Biochemist: The target is a CoA-binding protein, with this sequence: MPFQNPTDAQIKALLHMTRTIAVVGLSDKPQRASYIVSQRLQTWGFDIIPITAKPQAQILGAVVYRQLSDVTTPIDCVDVFVRSEIVGDVVDQAIALGIKLIWLQKGIVDEAAALRAQAAGLCIVMDRCLMTEYQRLFPERML

The starting minibinder is: SIMEAFDEFLSAYEDYDYDDDDDDESSEEFFEALFEFMAENFPGFDEEEFRKLSEEEVVRAANQQIEIQYRLELLANQ

A model of the two together, with the target as the first chain:
Amino acid sequence: MPFQNPTDAQIKALLHMTRTIAVVGLSDKPQRASYIVSQRLQTWGFDIIPITAKPQAQILGAVVYRQLSDVTTPIDCVDVFVRSEIVGDVVDQAIALGIKLIWLQKGIVDEAAALRAQAAGLCIVMDRCLMTEYQRLFPERML
Amino acid sequence: SIMEAFDEFLSAYEDYDYDDDDDDESSEEFFEALFEFMAENFPGFDEEEFRKLSEEEVVRAANQQIEIQYRLELLANQ
């Protein structure tokens, strides 16, 4: 069965309830999409939790964790910016933690992992930019 | 919309296999392209003033201008 992204209504409902976003693969380099997107999400009031194995203490003023399971506060959404060969492992960690919304950023495709998340009853968005979709789905919040 | 144009711009310069240790060439190429994008989409864009900013400050300022333009586009369509 081919994967289909959730409907706008499903995405909007989960994003409406989202406060904390763990960003896997968040770079400290300003030219990277992970940084640019996360900086914008932060200005919209989301709490950003950087997840990276790289040895940085903070990114965008937030404490860095090395893996999702190290975060002791609830995570509403995981936003993924990692290369295709490790995406499946990240998705499986998110599934194990019961993270309700899993977001694979534009250019990141792993249909098998996306199907596993859906089979677990979780919402997963693939190959779309969270920043762009938030602005499209919540235009009243941009005014 | 300006957001769709920016999303496309970011896609053109994102490579998840890219090694952050090669920053100098990647950073320069990105910011030159960003300044072209800003000049094409913002008539009042002052490239010389942006070049005085740090890379982090450029990203913040660009994000702010894009957000303001998107807001204006939304208001114009009401």

Structural biologist: Every structure and binding outcome here is a prediction from modelling, and none is measured.

Biochemist: The first mutant has D15A and Q64E. Binder loop residue Asp15 grazes target Arg32, while Gln64 in helix 5 makes no lasting contact. What happens?

Structural biologist: Predicted affinity is about the same, so the starting design remains the parent. Ala15 packs against target Ala33 and forms a backbone hydrogen bond with it, but binder Glu14 loses its packing there, possibly offsetting the gain.

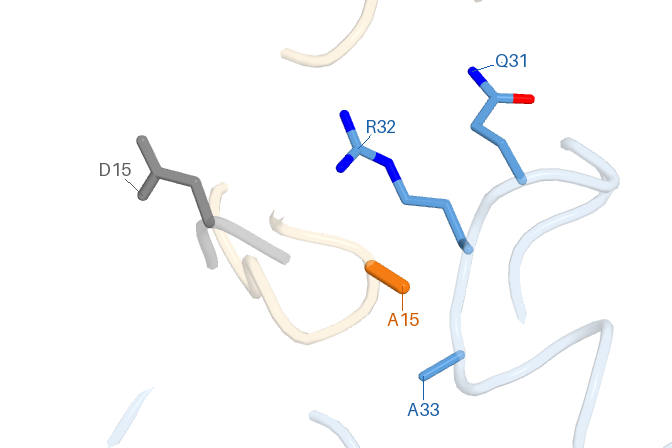
D15A near target Gln31, Arg32 and Ala33, with the old side chain gray, the new one orange and target residues blue. These views use one predicted model apiece and draw its polar contacts as dashes; the text follows the consensus of the predictions, so the two can differ.

Biochemist: What about S11Y, Y16L and R60N? Ser11 in helix 1 hydrogen-bonds to target Lys106, loop residue Tyr16 lies against target Phe81, Arg83 and Ile108, and Arg60 skims target Gln39.

Structural biologist: The predicted effect is neutral, and the parent stays. Tyr11 reaches target Ala33, Gln105 and Cys129, while Leu16 lets go of target Phe81 and Arg83. Gain and loss may cancel.

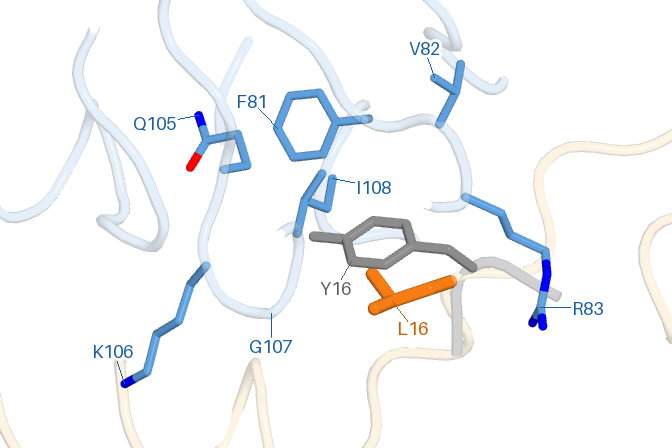
Y16L beside target Phe81, Arg83, Gly107 and Ile108.

Biochemist: And S11F with E55P and R60A? Besides Ser11 and Arg60, this replaces Glu55 in helix 5, which rests on target Pro30.

Structural biologist: The modelled interface improves, making this the parent. Phe11 trades the hydrogen bond for packing against target Ala33, Lys106 and Cys129, while Pro55 and Ala60 hardly reach the target. Burying the ring plausibly helps, though no change is isolated.

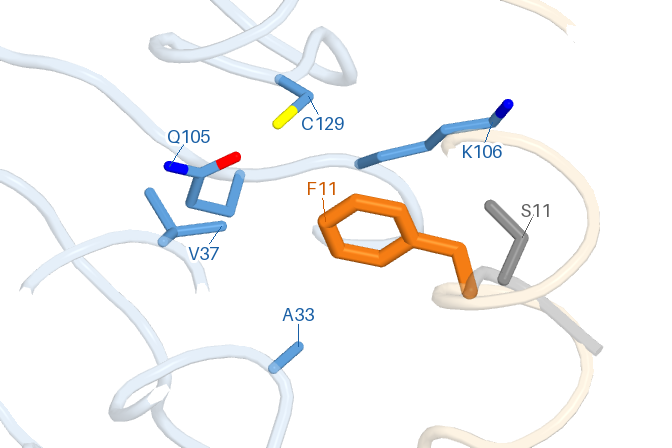
S11F among target Ala33, Lys106 and Cys129.

Biochemist: Next come F11K, F30W and A60L. Phe11 covers that patch, Phe30 in helix 3 contacts target Gln31 and Ile36, and Ala60 brushes target Gln39.

Structural biologist: Predicted affinity is lower. Lys11 retains only target Lys106, a like charge. Losing the ring probably outweighs Trp30's new hydrogen bond to the target's Gln31 backbone.

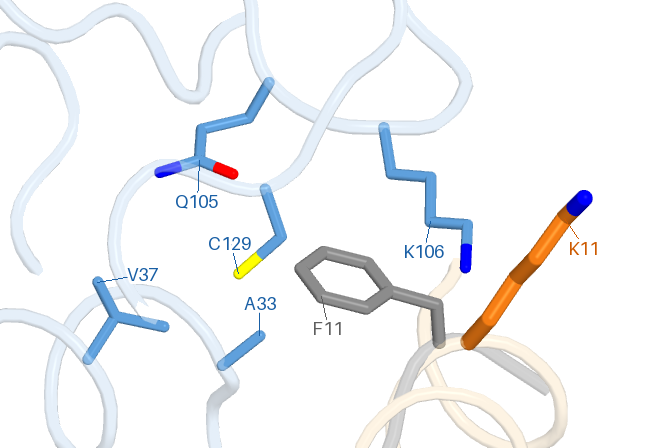
F11K with target Ala33, Lys106 and Cys129.

Biochemist: How about E8W, L10R and D19Q? Leu10 in helix 1 sits against target Ala33 and Ile36; Glu8 and Asp19 just reach target Lys106 and Lys54, respectively.

Structural biologist: The predicted effect is strongly negative. No reliable binding arrangement emerges, so there are no new contacts to interpret. Arginine's charge on a nonpolar patch is one possible cause.

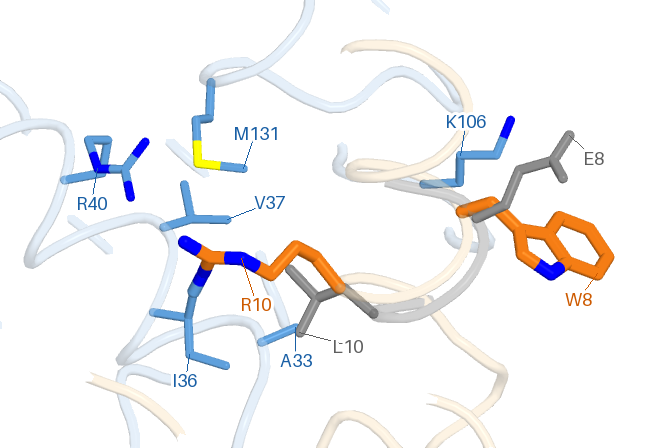
L10R and E8W, shown with target Ala33, Ile36 and Lys106.

Biochemist: What do D7S and R71F do? Asp7 in helix 1 forms a salt bridge with target Lys106 and a hydrogen bond with target Thr132. Arg71 in helix 5 bonds to the target's Met142 backbone.

Structural biologist: The pair is computed to be unfavorable. Ser7 touches target Cys129 and Phe71 touches target Leu143, but this packing apparently cannot replace the lost polar links.

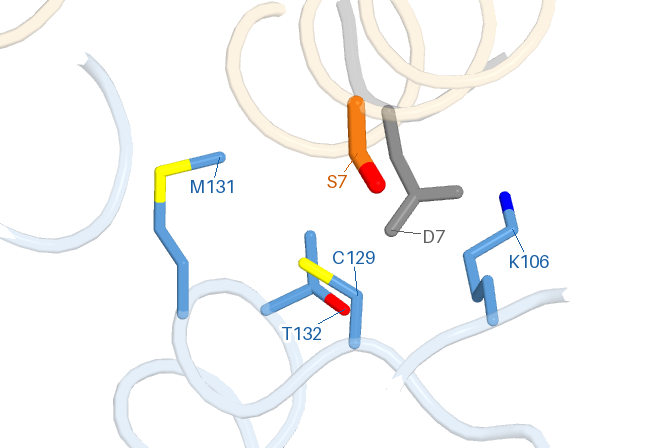
D7S near target Lys106, Cys129 and Thr132.

Biochemist: Consider F11G and S27A. Phe11 contacts target Ala33, Lys106 and Cys129, and binder Ser27 in helix 3 grazes target Gln31.

Structural biologist: The modelled interface deteriorates. Ala27 settles against target Gln31, but Gly11 holds no stable contact. Glycine leaves the patch uncovered and may also loosen the helix.

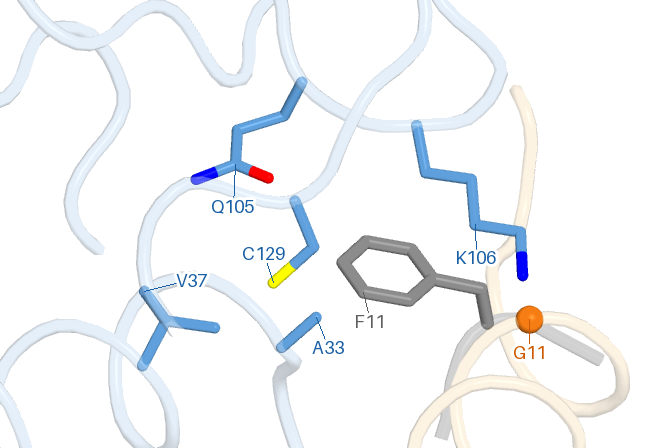
F11G opposite target Ala33, Lys106 and Cys129.

Biochemist: What about V59Y and N63Y in helix 5? Val59 nestles among target Pro30, Tyr35 and Ile36, and Asn63 hydrogen-bonds to the target's Gln39, Arg40 and Ile36 backbone.

Structural biologist: Predicted affinity is much lower. Tyr59 contacts target Pro30 and Gln31, while Tyr63 meets target Ile36 and Arg40 without those hydrogen bonds. The rings may be too bulky for this closely fitted face.

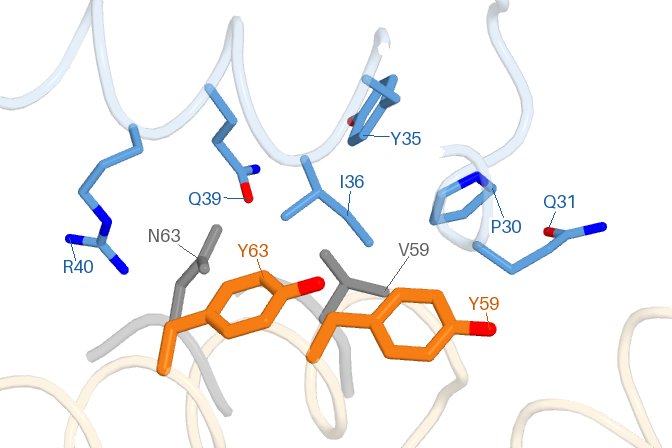
N63Y and V59Y against target Pro30, Tyr35, Ile36 and Arg40.

Biochemist: And L10I with Y18P? Leu10 touches target Ala33 and Ile36, and Tyr18 in helix 2 leans on target Arg32.

Structural biologist: The predicted effect is positive, and both changes enter the parent. Ile10 keeps target Ile36, Pro18 makes only glancing contact, and binder Asp7 gains packing with target Lys106 and Cys129. The contacts do not clearly explain the result; proline might stiffen the neighboring loop.

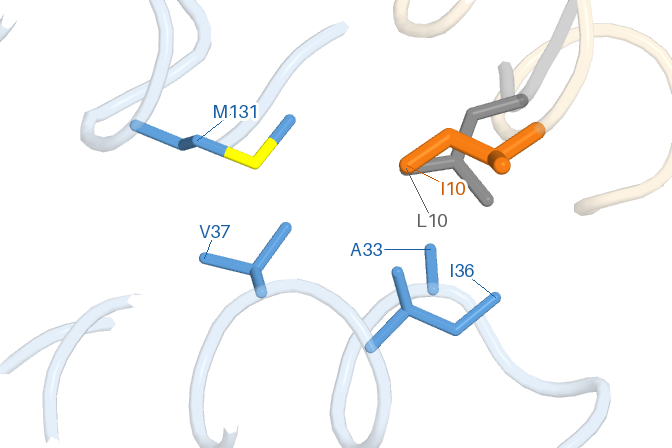
L10I beside target Ala33, Ile36 and Val37.

Biochemist: Now take F11Y, E14L and P55S. Phe11's patch now includes target Val37, Phe81 and Gln105. Loop residue Glu14 pairs with target Arg32 and bonds to the target's Ala33 backbone, while Pro55 skims target Pro30.

Structural biologist: The modelled interface deteriorates sharply. Leu14 loses those polar links, Tyr11 bonds to target Gln105 but leaves Val37 and Phe81, and Ser55 stays peripheral. Losing glutamate is a likely cause, although tyrosine may contribute.

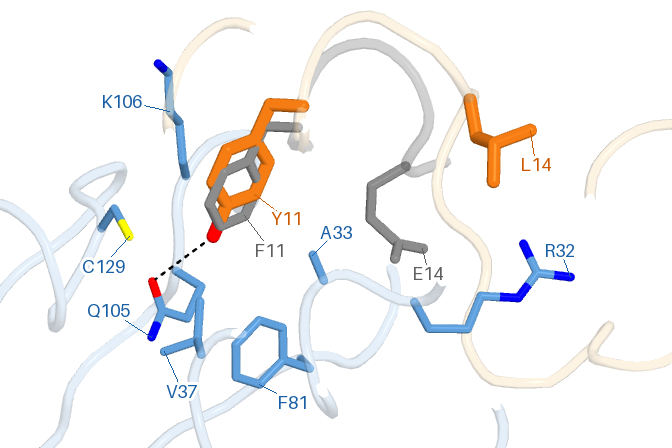
F11Y and E14L with target Arg32, Ala33, Phe81 and Gln105.

Biochemist: What happens with M3Q and S27A? Met3 in helix 1 lies against target Met131 and Gln135, and binder Ser27 still brushes target Gln31.

Structural biologist: Predicted affinity is higher, and this becomes the parent. Gln3 preserves the packing and adds hydrogen bonds to target Arg40, Thr132 and Gln135; Ala27 rests on target Gln31. An amide both donates and accepts hydrogen bonds, which seems to suit this polar site, but either change could contribute.

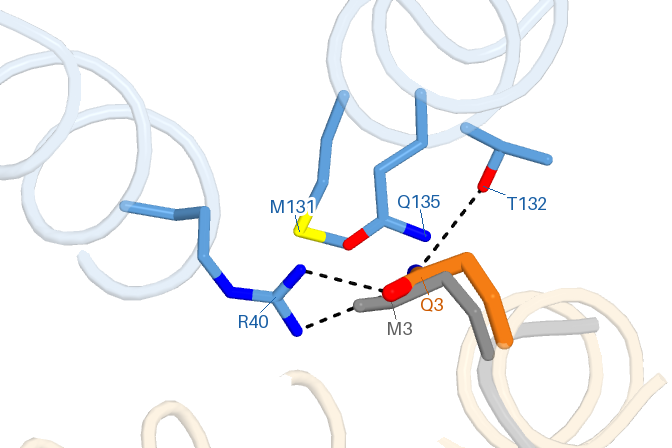
M3Q among target Arg40, Met131, Thr132 and Gln135.

Biochemist: Then Q3V, D17A and F30A? Gln3 makes those bonds, the backbone of loop residue Asp17 bonds to target Arg32, and Phe30 contacts target Gln31 and Ile36.

Structural biologist: Predicted affinity is essentially unchanged, so the parent stands. Val3 keeps some packing without hydrogen bonds, Ala17 retains the backbone bond, and Ala30 loses target Ile36. New bonds from binder Pro18 and Asp19 may compensate, or the lost contacts may be dispensable.

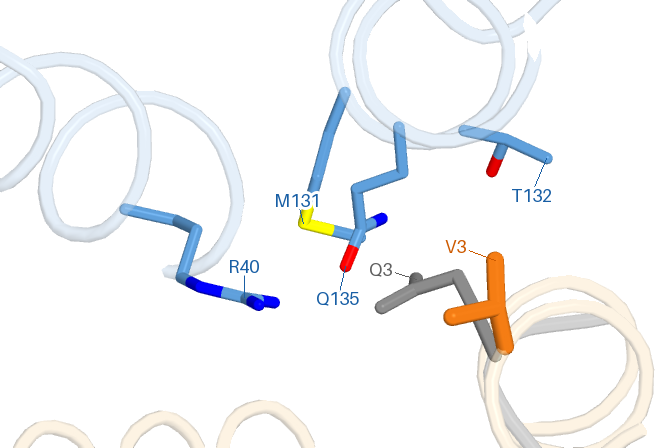
Q3V near target Arg40, Thr132 and Gln135.

Biochemist: How do E14W and F31Q fare? Glu14 holds target Arg32 and Ala33, and binder Phe31 in helix 3 lies on target Pro30 and Gln31.

Structural biologist: They are computed to be unfavorable. Trp14 only grazes target Gln31 and Arg32, and the binder's new glutamine makes no lasting contact. Lost charge pairing and lost aromatic packing could both matter.

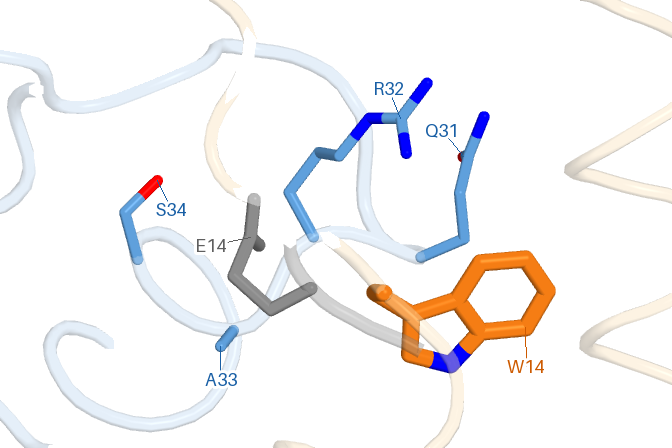
E14W beside target Gln31, Arg32 and Ala33.

Biochemist: What of Q3E and Y16K? Gln3 bonds to target Arg40, Thr132 and Gln135. Tyr16 covers target Phe81, Val82, Arg83 and Ile108 and bonds to the target's Lys106 backbone.

Structural biologist: The predicted effect is negative. Glu3 gains a salt bridge to target Arg40, but Lys16 finds no steady partner. The missing ring probably matters, and target Arg83 may repel lysine.

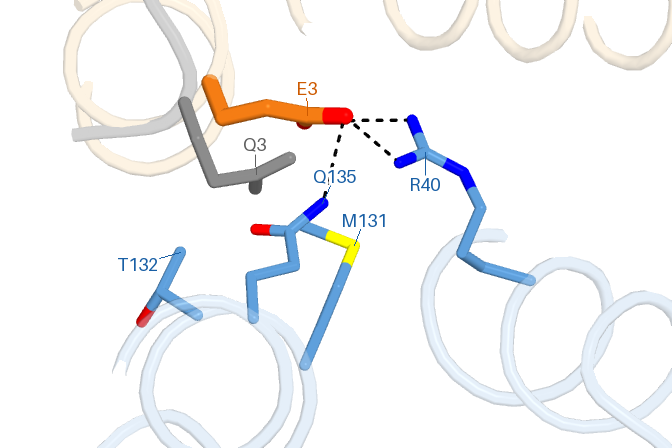
Q3E with target Arg40, Thr132 and Gln135.

Biochemist: And I10V with L74F? Ile10 touches target Ile36, and Leu74 in helix 5 meets target Pro139, Met142 and Leu143.

Structural biologist: The modelled interface holds level, and the parent is retained. Val10 contacts target Ala33 and Ile36, while Phe74 keeps target Pro139 and Leu143. Both sites seem to tolerate another nonpolar shape.

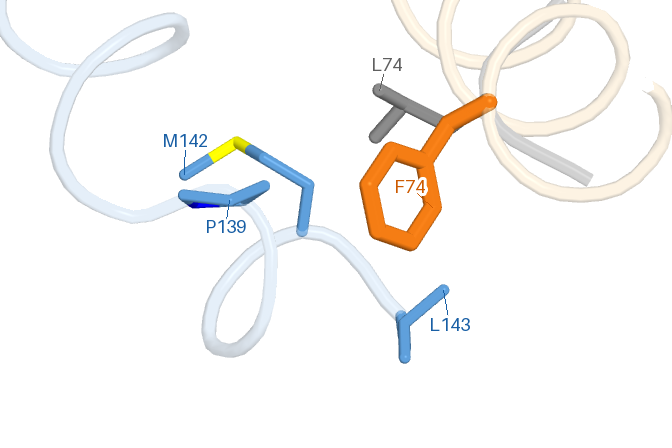
L74F against target Pro139, Met142 and Leu143.

Biochemist: What about D7I and E14P? Asp7 and Glu14 form salt bridges with target Lys106 and Arg32, respectively.

Structural biologist: Predicted affinity is lower. Ile7 packs against target Lys106, Cys129 and Met131, and Pro14 scarcely reaches target Arg32. Nonpolar contact again seems a poor substitute for charge pairing.

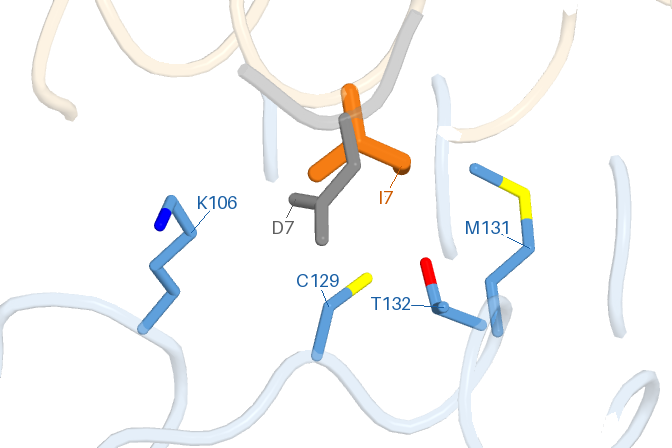
D7I among target Lys106, Cys129, Met131 and Thr132.

Biochemist: Which design is best overall?

Structural biologist: The parent carrying M3Q, L10I, S11F, Y18P, S27A, E55P and R60A, whose predicted affinity is far higher than the starting design's: SIQEAFDEFIFAYEDYDPDDDDDDESAEEFFEALFEFMAENFPGFDEEEFRKLSPEEVVAAANQQIEIQYRLELLANQ

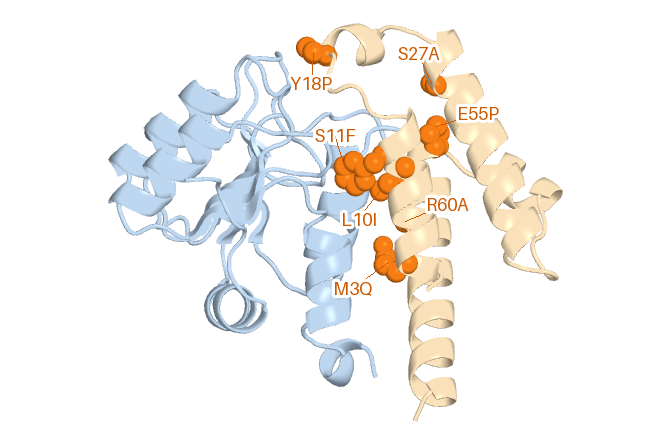
The final complex, with the target pale blue, the binder pale orange and side chains that differ from the start as orange spheres.

Biochemist: So what does this target want from a binder?

Structural biologist: The changes come in groups, so individual roles are inferred. The predictions favor a nonpolar center: phenylalanine at binder position 11 over target Ala33, Lys106 and Cys129, an aliphatic residue at 10 against target Ile36, and tyrosine at 16 by target Phe81 and Ile108. Around it they favor acidic residues at binder positions 7 and 14, facing target Lys106 and Arg32.

On binder helix 5, they favor compact Val59, hydrogen-bonding Asn63 and a nonpolar residue at 74. Binder Gln3, Pro18 and Ala27 accompany gains, though positions 3, 17 and 30 appear adaptable. The predictions argue against a positive charge at 10, 11 or 16, removing the ring at 11, giving up the acids at 7 and 14, and placing large rings at 59 and 63 together.